Fitting a nanobody to a Tolumonas sulfur relay protein

The target is tRNA 2-thiouridine synthesizing protein B from Tolumonas, or possibly one domain of it. The site is a helix near the end of the chain, together with the neighboring loops and strands. The binder is a nanobody of 116 residues.

Target sequence: MLHVISSSPFAQTTLQNCLEFMQSDDQLVLVQDAVIATAVDKWSSILGNREVYVLHEDLQARALKAKVGKIITMEGYVDLVVTYGSPLCW

Starting nanobody: EVQLVESGGGLVQAGGSLRLSCAASGSISRYNAVGWYRQAPGKQRVVVASIFRDGKISYSNSVKGRFTISRDNAKNTVYLQMNSLKPEDTAVYYCWLLGPSGAFYWGQGTQVTVSS

Structure prediction before any mutation:
């Protein structure tokens, strides 16, 4: 299952709720304001070594650098969705 | 909840052309990307062509130079012009929209069959 988070974890609880809901073979993608979770110590520690995708375009638009996660392009995200099926969007 | 309806598929001989259309029930201009993917029987889905909000257009290597994606925002329609068709292009073709929050929408698909 592909999960997509778009809200900042400082504004909404959706990322925390998603992490508690996810199963071990699920995949996580951070877009829009949620990308901050890869760039700050609190949330990068929570994400740890979990395989998390983060959208390059949204990092760049916010002048953020990811500390964790695998950076993907918008094209890469489209490829994930087409390959793995419709995401559950939080 | 946008609805997408593909049309224009059919049976065509190799070397021929088809033009697919995808009618959306709402505005397509607000989406981060629009495009087409295809799935042949027993095979994985493959992205064929994409238009991103910034105007970038991307094609799979197998269709570059033969297929052209376009859109008409006033008609809420996405097109795929398919030229120089090959039997390997036989598949169901689906149009899709990518929303700002990552939501993905697709239609029912249209069958394209290319005979040798």
């Amino acid at each position: 299952m592909l999960h997509v988070i778009s809200s900042s974890p400082f504004a909404q609880t959706t990322l925390q709720n998603c992490l508690e809901f996810m199963q071990s073979d699920d995949q996580l993608v951070l877009v829009q304001d949620a990308v901050i979770a890869t760039a700050v110590d609190k949330w990068s520690s929570i994400l740890g070594n979990r395989e998390v995708y983060v959208l390059h375009e949204d990092l760049q638009a916010r002048a953020l650098k990811a500390k964790v996660g695998k950076i993907i392009t918008m094209e890469g995200y489209v490829d994930l969705v087409v390959t793995y099926g419709s995401p559950l969007c939080w | 909840e946008v609805q997408l309806v593909e049309s224009g598929g059919g049976l065509v001989q190799a070397g021929g052309s088809l033009r697919l259309s995808c009618a959306a029930s709402g505005s397509i201009s607000r989406y981060n990307a629009v495009g087409w993917y295809r799935q042949a029987p027993g095979k994985q889905r493959v992205v064929v062509a994409s238009i991103f909000r910034d105007g970038k257009i991307s094609y799979s290597n197998s269709v570059k130079g033969r297929f052209t994606i376009s859109r008409d925002n006033a008609k809420n329609t996405v097109y795929l012009q398919m030229n120089s068709l090959k039997p390997e292009d036989t598949a169901v073709y689906y149009c899709w929209l990518l929303g700002p929050s990552g939501a993905f929408y697709w239609g029912q698909g249209t069958q394209v069959t290319v005979s040798s």

All structures and outcomes here come from computation, and none has been measured in an experiment. Residues are numbered sequentially along each chain, with no antibody numbering scheme. Each trial makes substitutions in the parent, the best nanobody so far, and is judged against it.

Trial 1 changes Ser58 to Thr in the CDR2 loop, where the serine hydrogen bonds to the target's Glu75. How should this variant rank against the parent in predicted binding?

Result: Level with it, so the parent stays. Threonine rests against Glu75 without the hydrogen bond, which suggests that the bond contributes little.

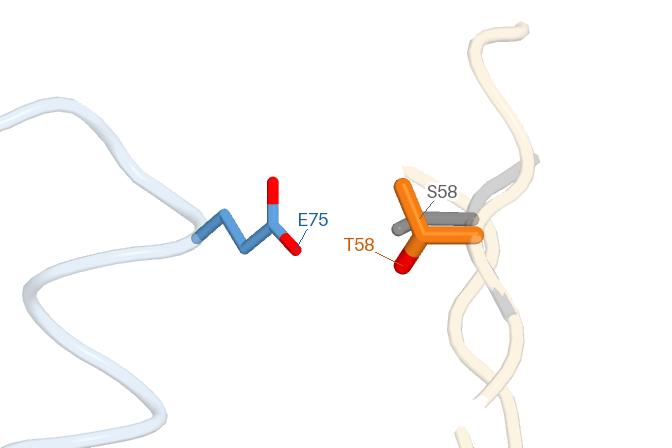
Ser58 to Thr beside target Glu75, with the old side chain in gray, the new one in orange and the target's residues in blue. In every panel, a dashed line is a polar contact in that particular model; the text follows the consensus of the predictions, so the two can differ.

Trial 2 changes Pro100 to Asp in CDR3, where the proline's backbone hydrogen bonds to target Gln32. Would this make modelled binding worse or better?

Result: Neither. Aspartate keeps the same bond, plausibly because a backbone contact asks little of the side chain.

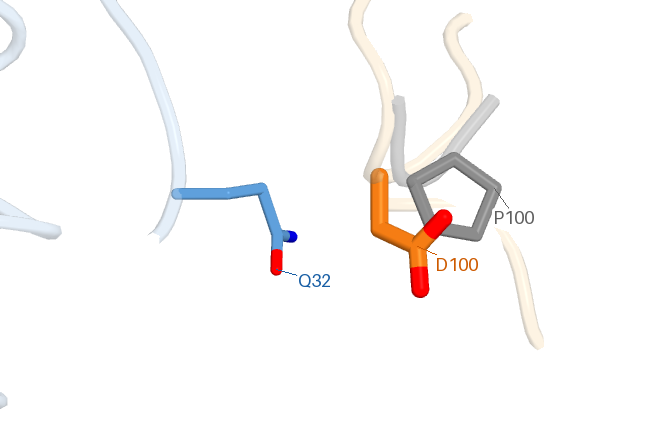
Pro100 to Asp beside target Gln32.

Trial 3 changes Ser58 to Arg, putting a long, positive side chain where serine bonds to target Glu75. Should we expect a boost in binding?

Result: No, expect no real change. Arginine lies against Glu75 and forms a salt bridge with target Asp79. The cost of shedding water and restraining a flexible side chain may cancel that attraction.

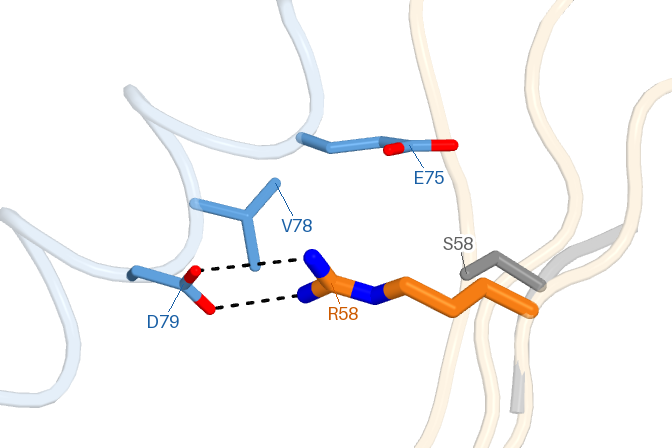
Ser58 to Arg with target Glu75, Val78 and Asp79.

Trial 4 changes Phe104 to Val in CDR3, where the ring sits against target Val81. Is this variant predicted to bind worse than the parent?

Result: Yes, it is worse. No reliable bound arrangement emerges, so its contacts cannot be read. Valine is hydrophobic too, but probably too short to cover the same stretch of helix.

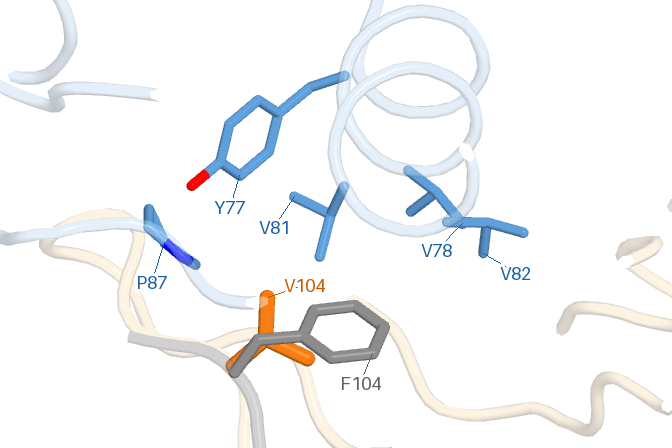
Phe104 to Val with target Tyr77, Val78, Val81 and Val82.

Trial 5 combines Phe52 to Ile, Pro100 to Ser and Gly102 to Trp. Phe52 in CDR2 contacts target Met74 and Glu75, while the backbones of Pro100 and Gly102 in CDR3 bond to target Gln32 and Tyr77, respectively. How would the computed affinity compare?

Result: Roughly unchanged, and the parent stays. Trp102 keeps the backbone bond and nestles among target Val31, Gln32, Leu55, Met74 and Tyr77. However, Ile52 reaches only Met74, Ser100 just grazes Gln32, and the binder's Leu98 loses Met74. Gains and losses may offset each other.

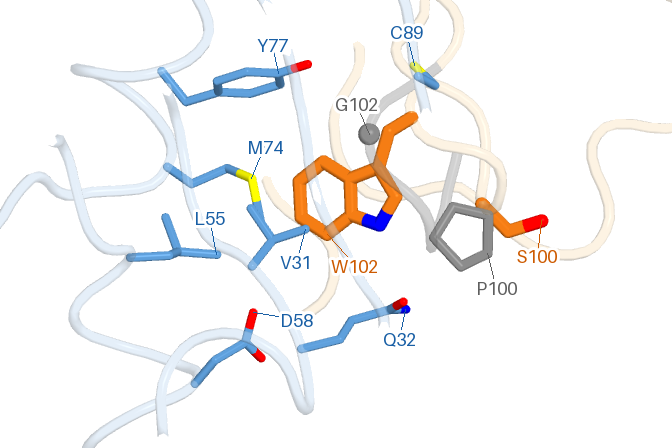
Gly102 to Trp and Pro100 to Ser with target Val31, Gln32, Leu55, Met74 and Tyr77.

Trial 6 changes Trp96 to Met at the base of CDR3, where the tryptophan presses on target Val78. True or false: the variant would outperform the parent in predicted binding?

Result: False, it falls far short and has no convincing placement on the target. A slim, flexible methionine probably cannot replace the broad, rigid ring.

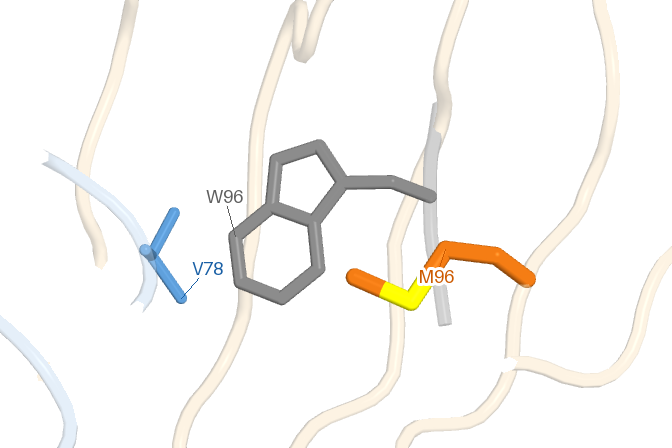
Trp96 to Met beside target Val78.

Trial 7 changes Ser101 to Thr in CDR3. The serine only brushes target Val4, Ser6, Val31, Gln32 and Cys89. Where should the variant rank in modelled binding?

Result: Level with the parent. Threonine skims the same residues except Cys89, so its extra methyl group seems to find nothing useful to fill.

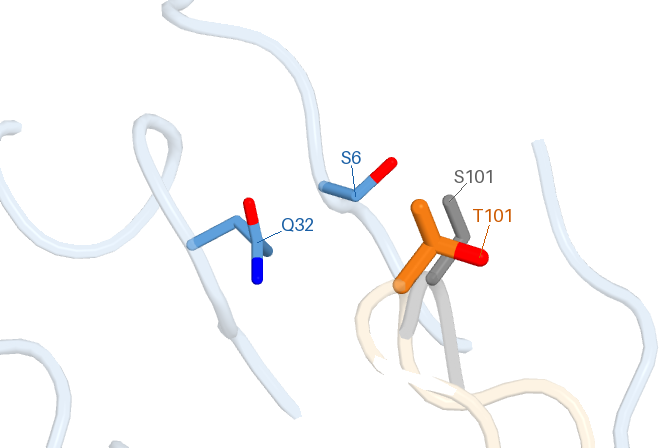
Ser101 to Thr with target Ser6 and Gln32.

Trial 8 changes Phe52 to His, swapping the ring that lies on target Met74 and Glu75. Would predicted binding get worse or better?

Result: Much worse, and the bound structure is uncertain. Histidine is aromatic but smaller and more polar, which likely suits the greasy Met74 side chain poorly.

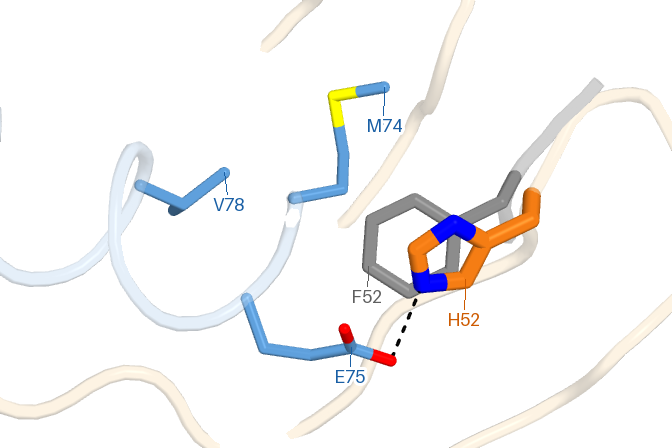
Phe52 to His with target Met74, Glu75 and Val78.

Trial 9 changes Phe52 to Glu, bringing a negative charge to the same contact with target Met74 and Glu75. Should we expect stronger binding?

Result: No, expect a decline. There is no dependable structure to inspect, but glutamate gives up nonpolar surface and may also repel Glu75.

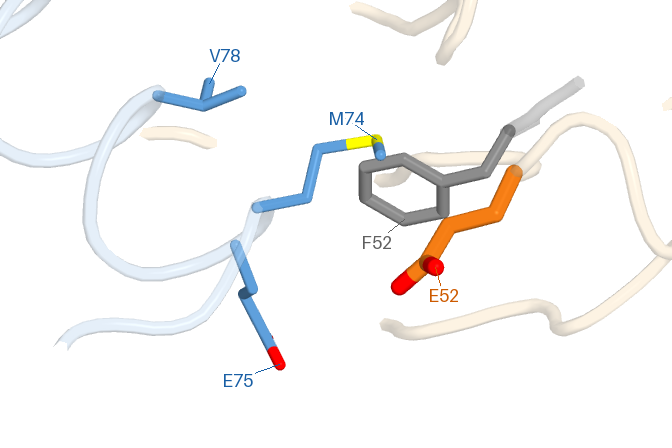
Phe52 to Glu with target Met74, Glu75 and Val78.

Trial 10 changes Phe52 to Leu, offering target Met74 and Glu75 a different hydrophobic partner. Is computed binding worse than the parent's?

Result: Yes, it is worse, with no clear docking position. Being hydrophobic is apparently not enough, and the ring's size or flat face may matter.

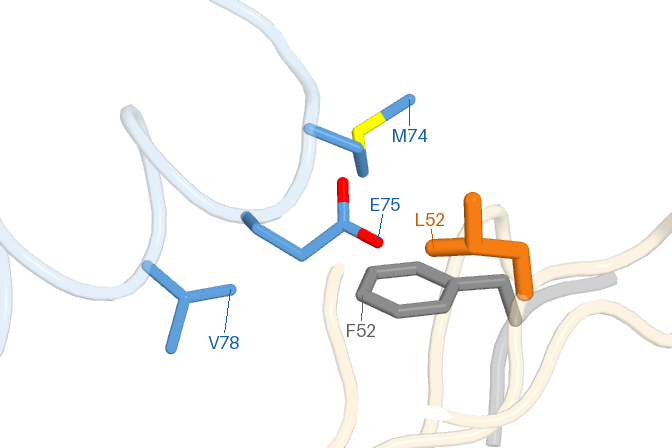
Phe52 to Leu with target Met74, Glu75 and Val78.

For trial 11, imagine changing only Phe52 to Val, so that a short, branched side chain replaces the ring on target Met74 and Glu75. How would the predicted affinity compare?

Result: Lower than the parent's. The complex is poorly defined, and valine probably lacks the reach to cover this patch.

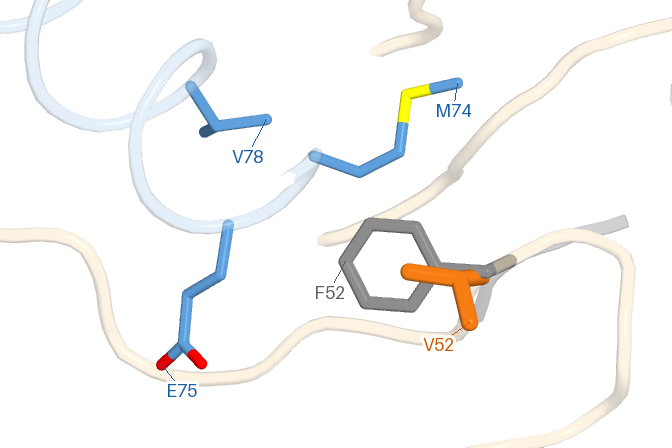
Phe52 to Val with target Met74, Glu75 and Val78.

Trial 12 combines Asn32 to Met in CDR1 with Phe52 to Asn and Ser58 to Asn. On the target, Asn32 touches Met74, Ser58 bonds to Glu75, and Phe52 contacts both. True or false: modelled binding would improve?

Result: False, it declines, leaving no trustworthy view of the interface. Losing Phe52 is a plausible cause given the single substitutions, but the three effects cannot be separated.

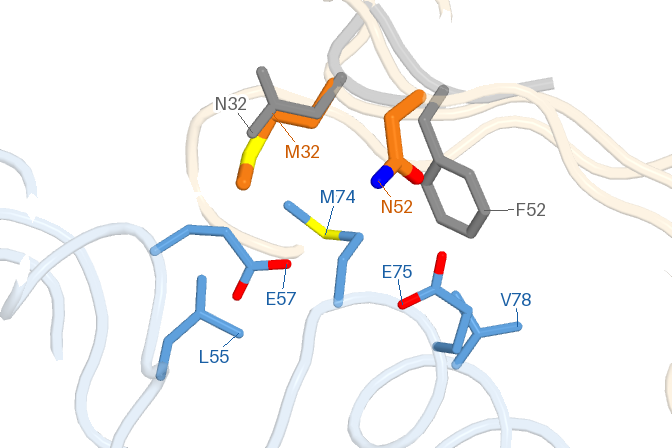
Phe52 to Asn and Asn32 to Met with target Leu55, Glu57, Met74 and Glu75.

Trial 13 changes Asn32 to Arg, where the asparagine leans on target Met74. How should this variant rank in predicted binding?

Result: Above the parent, and it becomes the new parent. Arginine keeps the Met74 contact and forms salt bridges with target Glu57 and Asp58. Its length probably lets it stay on the methionine while delivering a positive charge to the acidic patch.

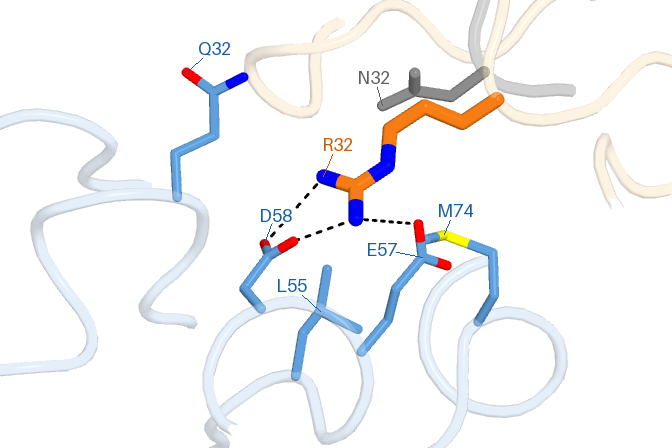
Asn32 to Arg with target Glu57, Asp58 and Met74.

Trial 14 combines Phe52 to Tyr, Pro100 to Arg and Gly102 to Trp. Phe52 covers target Met74 and Glu75, and the other two make backbone bonds to target Gln32 and Tyr77, respectively. Would computed binding be worse or better?

Result: Better, and all three join Arg32 in the parent. Tyr52 preserves the ring's contacts, while Arg100 has no stable partner on the target. Trp102 fits against target Val4, Val31, Gln32, Leu55, Met74 and Tyr77, keeps the backbone bond and adds a hydrogen bond to Gln32. Meanwhile, the binder's Arg32 loses its salt bridges and its Leu98 loses Met74. Burying tryptophan while keeping a large ring at 52 may explain the contrast with trial 5, although no substitution is tested alone.

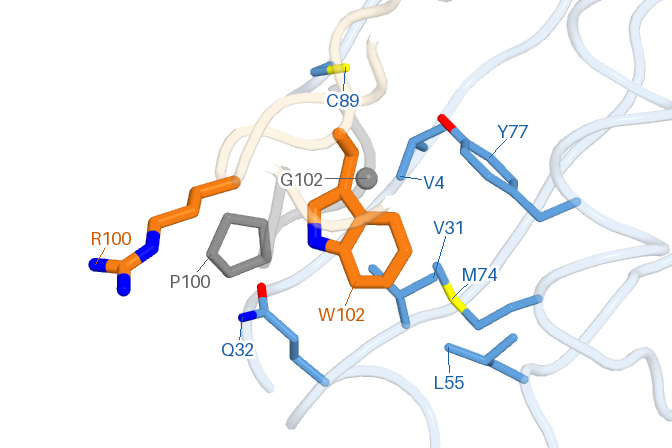
Gly102 to Trp and Pro100 to Arg with target Val4, Val31, Gln32, Leu55, Met74 and Tyr77.

Trial 15 combines Ser58 to Tyr, Trp96 to Val and Ala103 to Pro. Ser58 bonds to target Glu75, Trp96 rests on target Val78, and Ala103 in CDR3 scarcely reaches target Cys89. Should we expect a boost in binding?

Result: No, expect a steep decline, with no credible bound arrangement. Removing Trp96 is a likely cause, as in trial 6, though proline could also distort the loop.

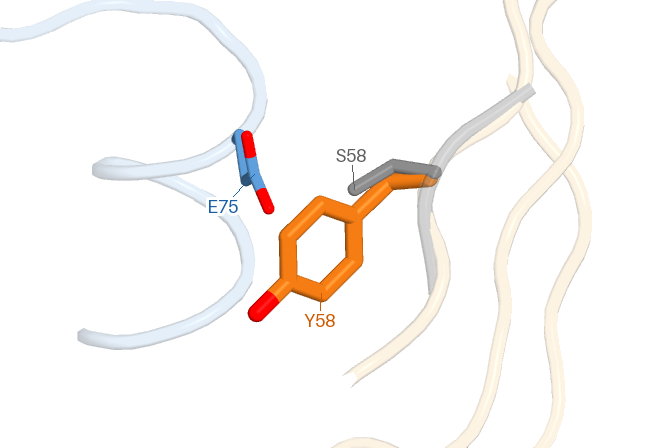
Ser58 to Tyr beside target Glu75, with the variant overlaid on the parent's pose.

Trial 16 combines Arg32 to Lys, Ser58 to Leu and Phe104 to Tyr. On the target, Arg32 touches Met74, Ser58 bonds to Glu75, and Phe104 now spans Val78, Val81 and Val82. Is the variant predicted to bind worse than the parent?

Result: Yes, far worse, and its placement is unresolved. Tyrosine's hydroxyl may be unwelcome among the valines, but either of the other substitutions could contribute.

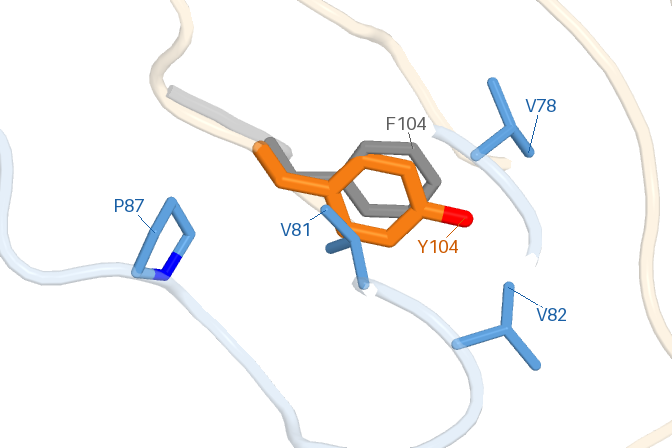
Phe104 to Tyr with target Val78, Val81, Val82 and Pro87.

For trial 17, imagine the parent with only Ser58 to Tyr, replacing the serine that bonds to target Glu75. How would the modelled affinity compare?

Result: About the same, so serine stays. Tyrosine lies against Glu75 without the hydrogen bond. This points to the substitutions at 96, 103 or both as the trouble in trial 15.

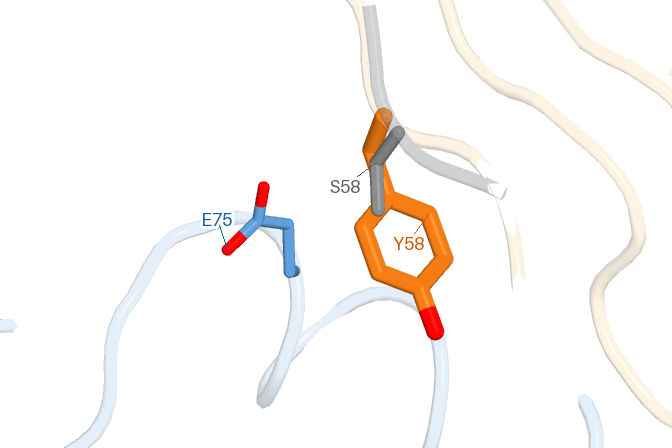
Ser58 to Tyr beside target Glu75.

Trial 18 changes Leu98 to Val in CDR3, where the leucine contacts target Tyr77. True or false: the variant would outperform the parent in predicted binding?

Result: True, and Val98 is carried forward. It touches both Met74 and Tyr77 on the target. The binder's Phe104 trades target Val78 for Gly85, and its Arg32 leaves Met74. The smaller side chain may let the loop settle more comfortably around the bulky Trp102.

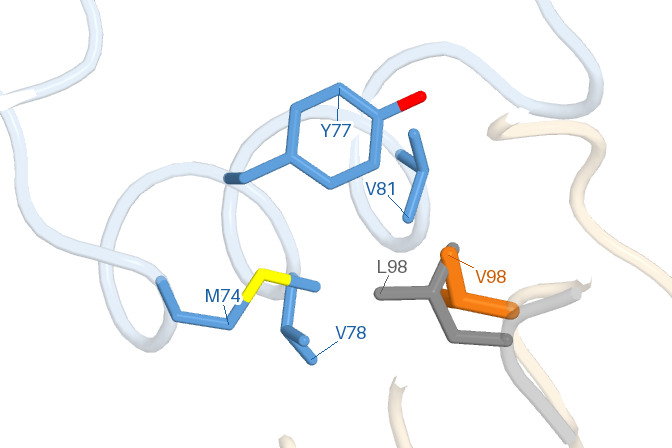
Leu98 to Val with target Met74, Tyr77, Val78 and Val81.

Trial 19 combines Val98 to Ala, Ala103 to Thr and Phe104 to Gln. On the target, Val98 contacts Met74 and Tyr77, Ala103 grazes Cys89, and Phe104 covers Val81, Val82 and Gly85 while its backbone bonds to Ser86. Where should the variant rank in computed binding?

Result: Far below the parent, with no well-defined complex. Shrinking one hydrophobic side chain and making another polar probably weakens the packing along the helix, though each substitution's share is unknown.

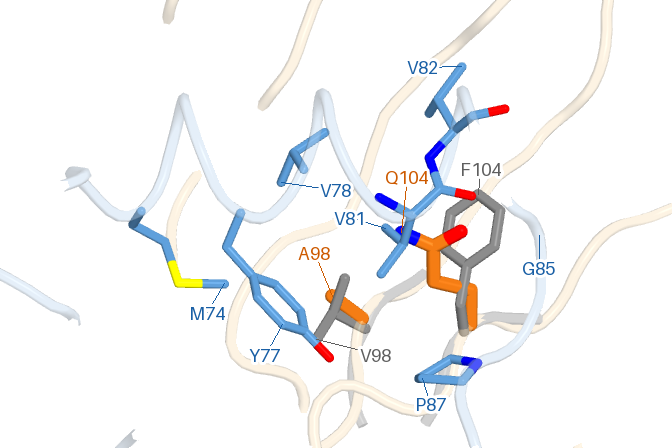
Phe104 to Gln and Val98 to Ala, overlaid on the parent's pose, with target Met74, Tyr77, Val81, Val82 and Gly85.

The best design overall comes from trial 18 and carries Asn32 to Arg, Phe52 to Tyr, Leu98 to Val, Pro100 to Arg and Gly102 to Trp. It is predicted to bind far better than the starting nanobody, and its interface is modelled with confidence.

Final nanobody: EVQLVESGGGLVQAGGSLRLSCAASGSISRYRAVGWYRQAPGKQRVVVASIYRDGKISYSNSVKGRFTISRDNAKNTVYLQMNSLKPEDTAVYYCWLVGRSWAFYWGQGTQVTVSS

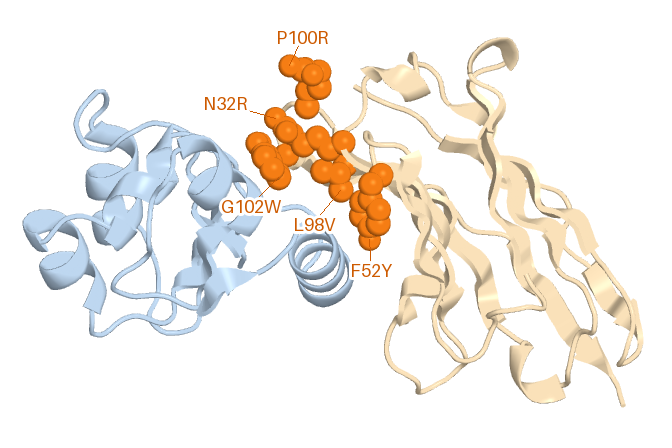
The final complex, with the target in pale blue, the binder in pale orange and the side chains that differ from the start as orange spheres.

The predictions favor a binder that covers the nonpolar face of the target's helix, from Met74 to Val82, largely with aromatic side chains. That means Phe or Tyr at 52 over target Met74 and Glu75, Trp at 96 on target Val78, and Phe at 104 across target Val81 and Val82. The best combination also places Trp at 102 between the helix and target Val4, Val31, Gln32 and Leu55, with a compact Val at 98 nearby. The nanobody's framework, never varied here, completes the interface: Tyr37, Arg45 and Val47 gather around target Val82, and Trp106 meets target Ser86.

The predictions give less support to polar contacts. Binder position 58 accepts Thr, Arg or Tyr without gain, and the single substitutions at 100 and 101 are neutral. Arg32 helps when introduced, but its salt bridges do not persist in the better designs. The substitutions to avoid are those that put smaller side chains in place of the large rings at 52, 96 and 104, even when the replacement is still hydrophobic.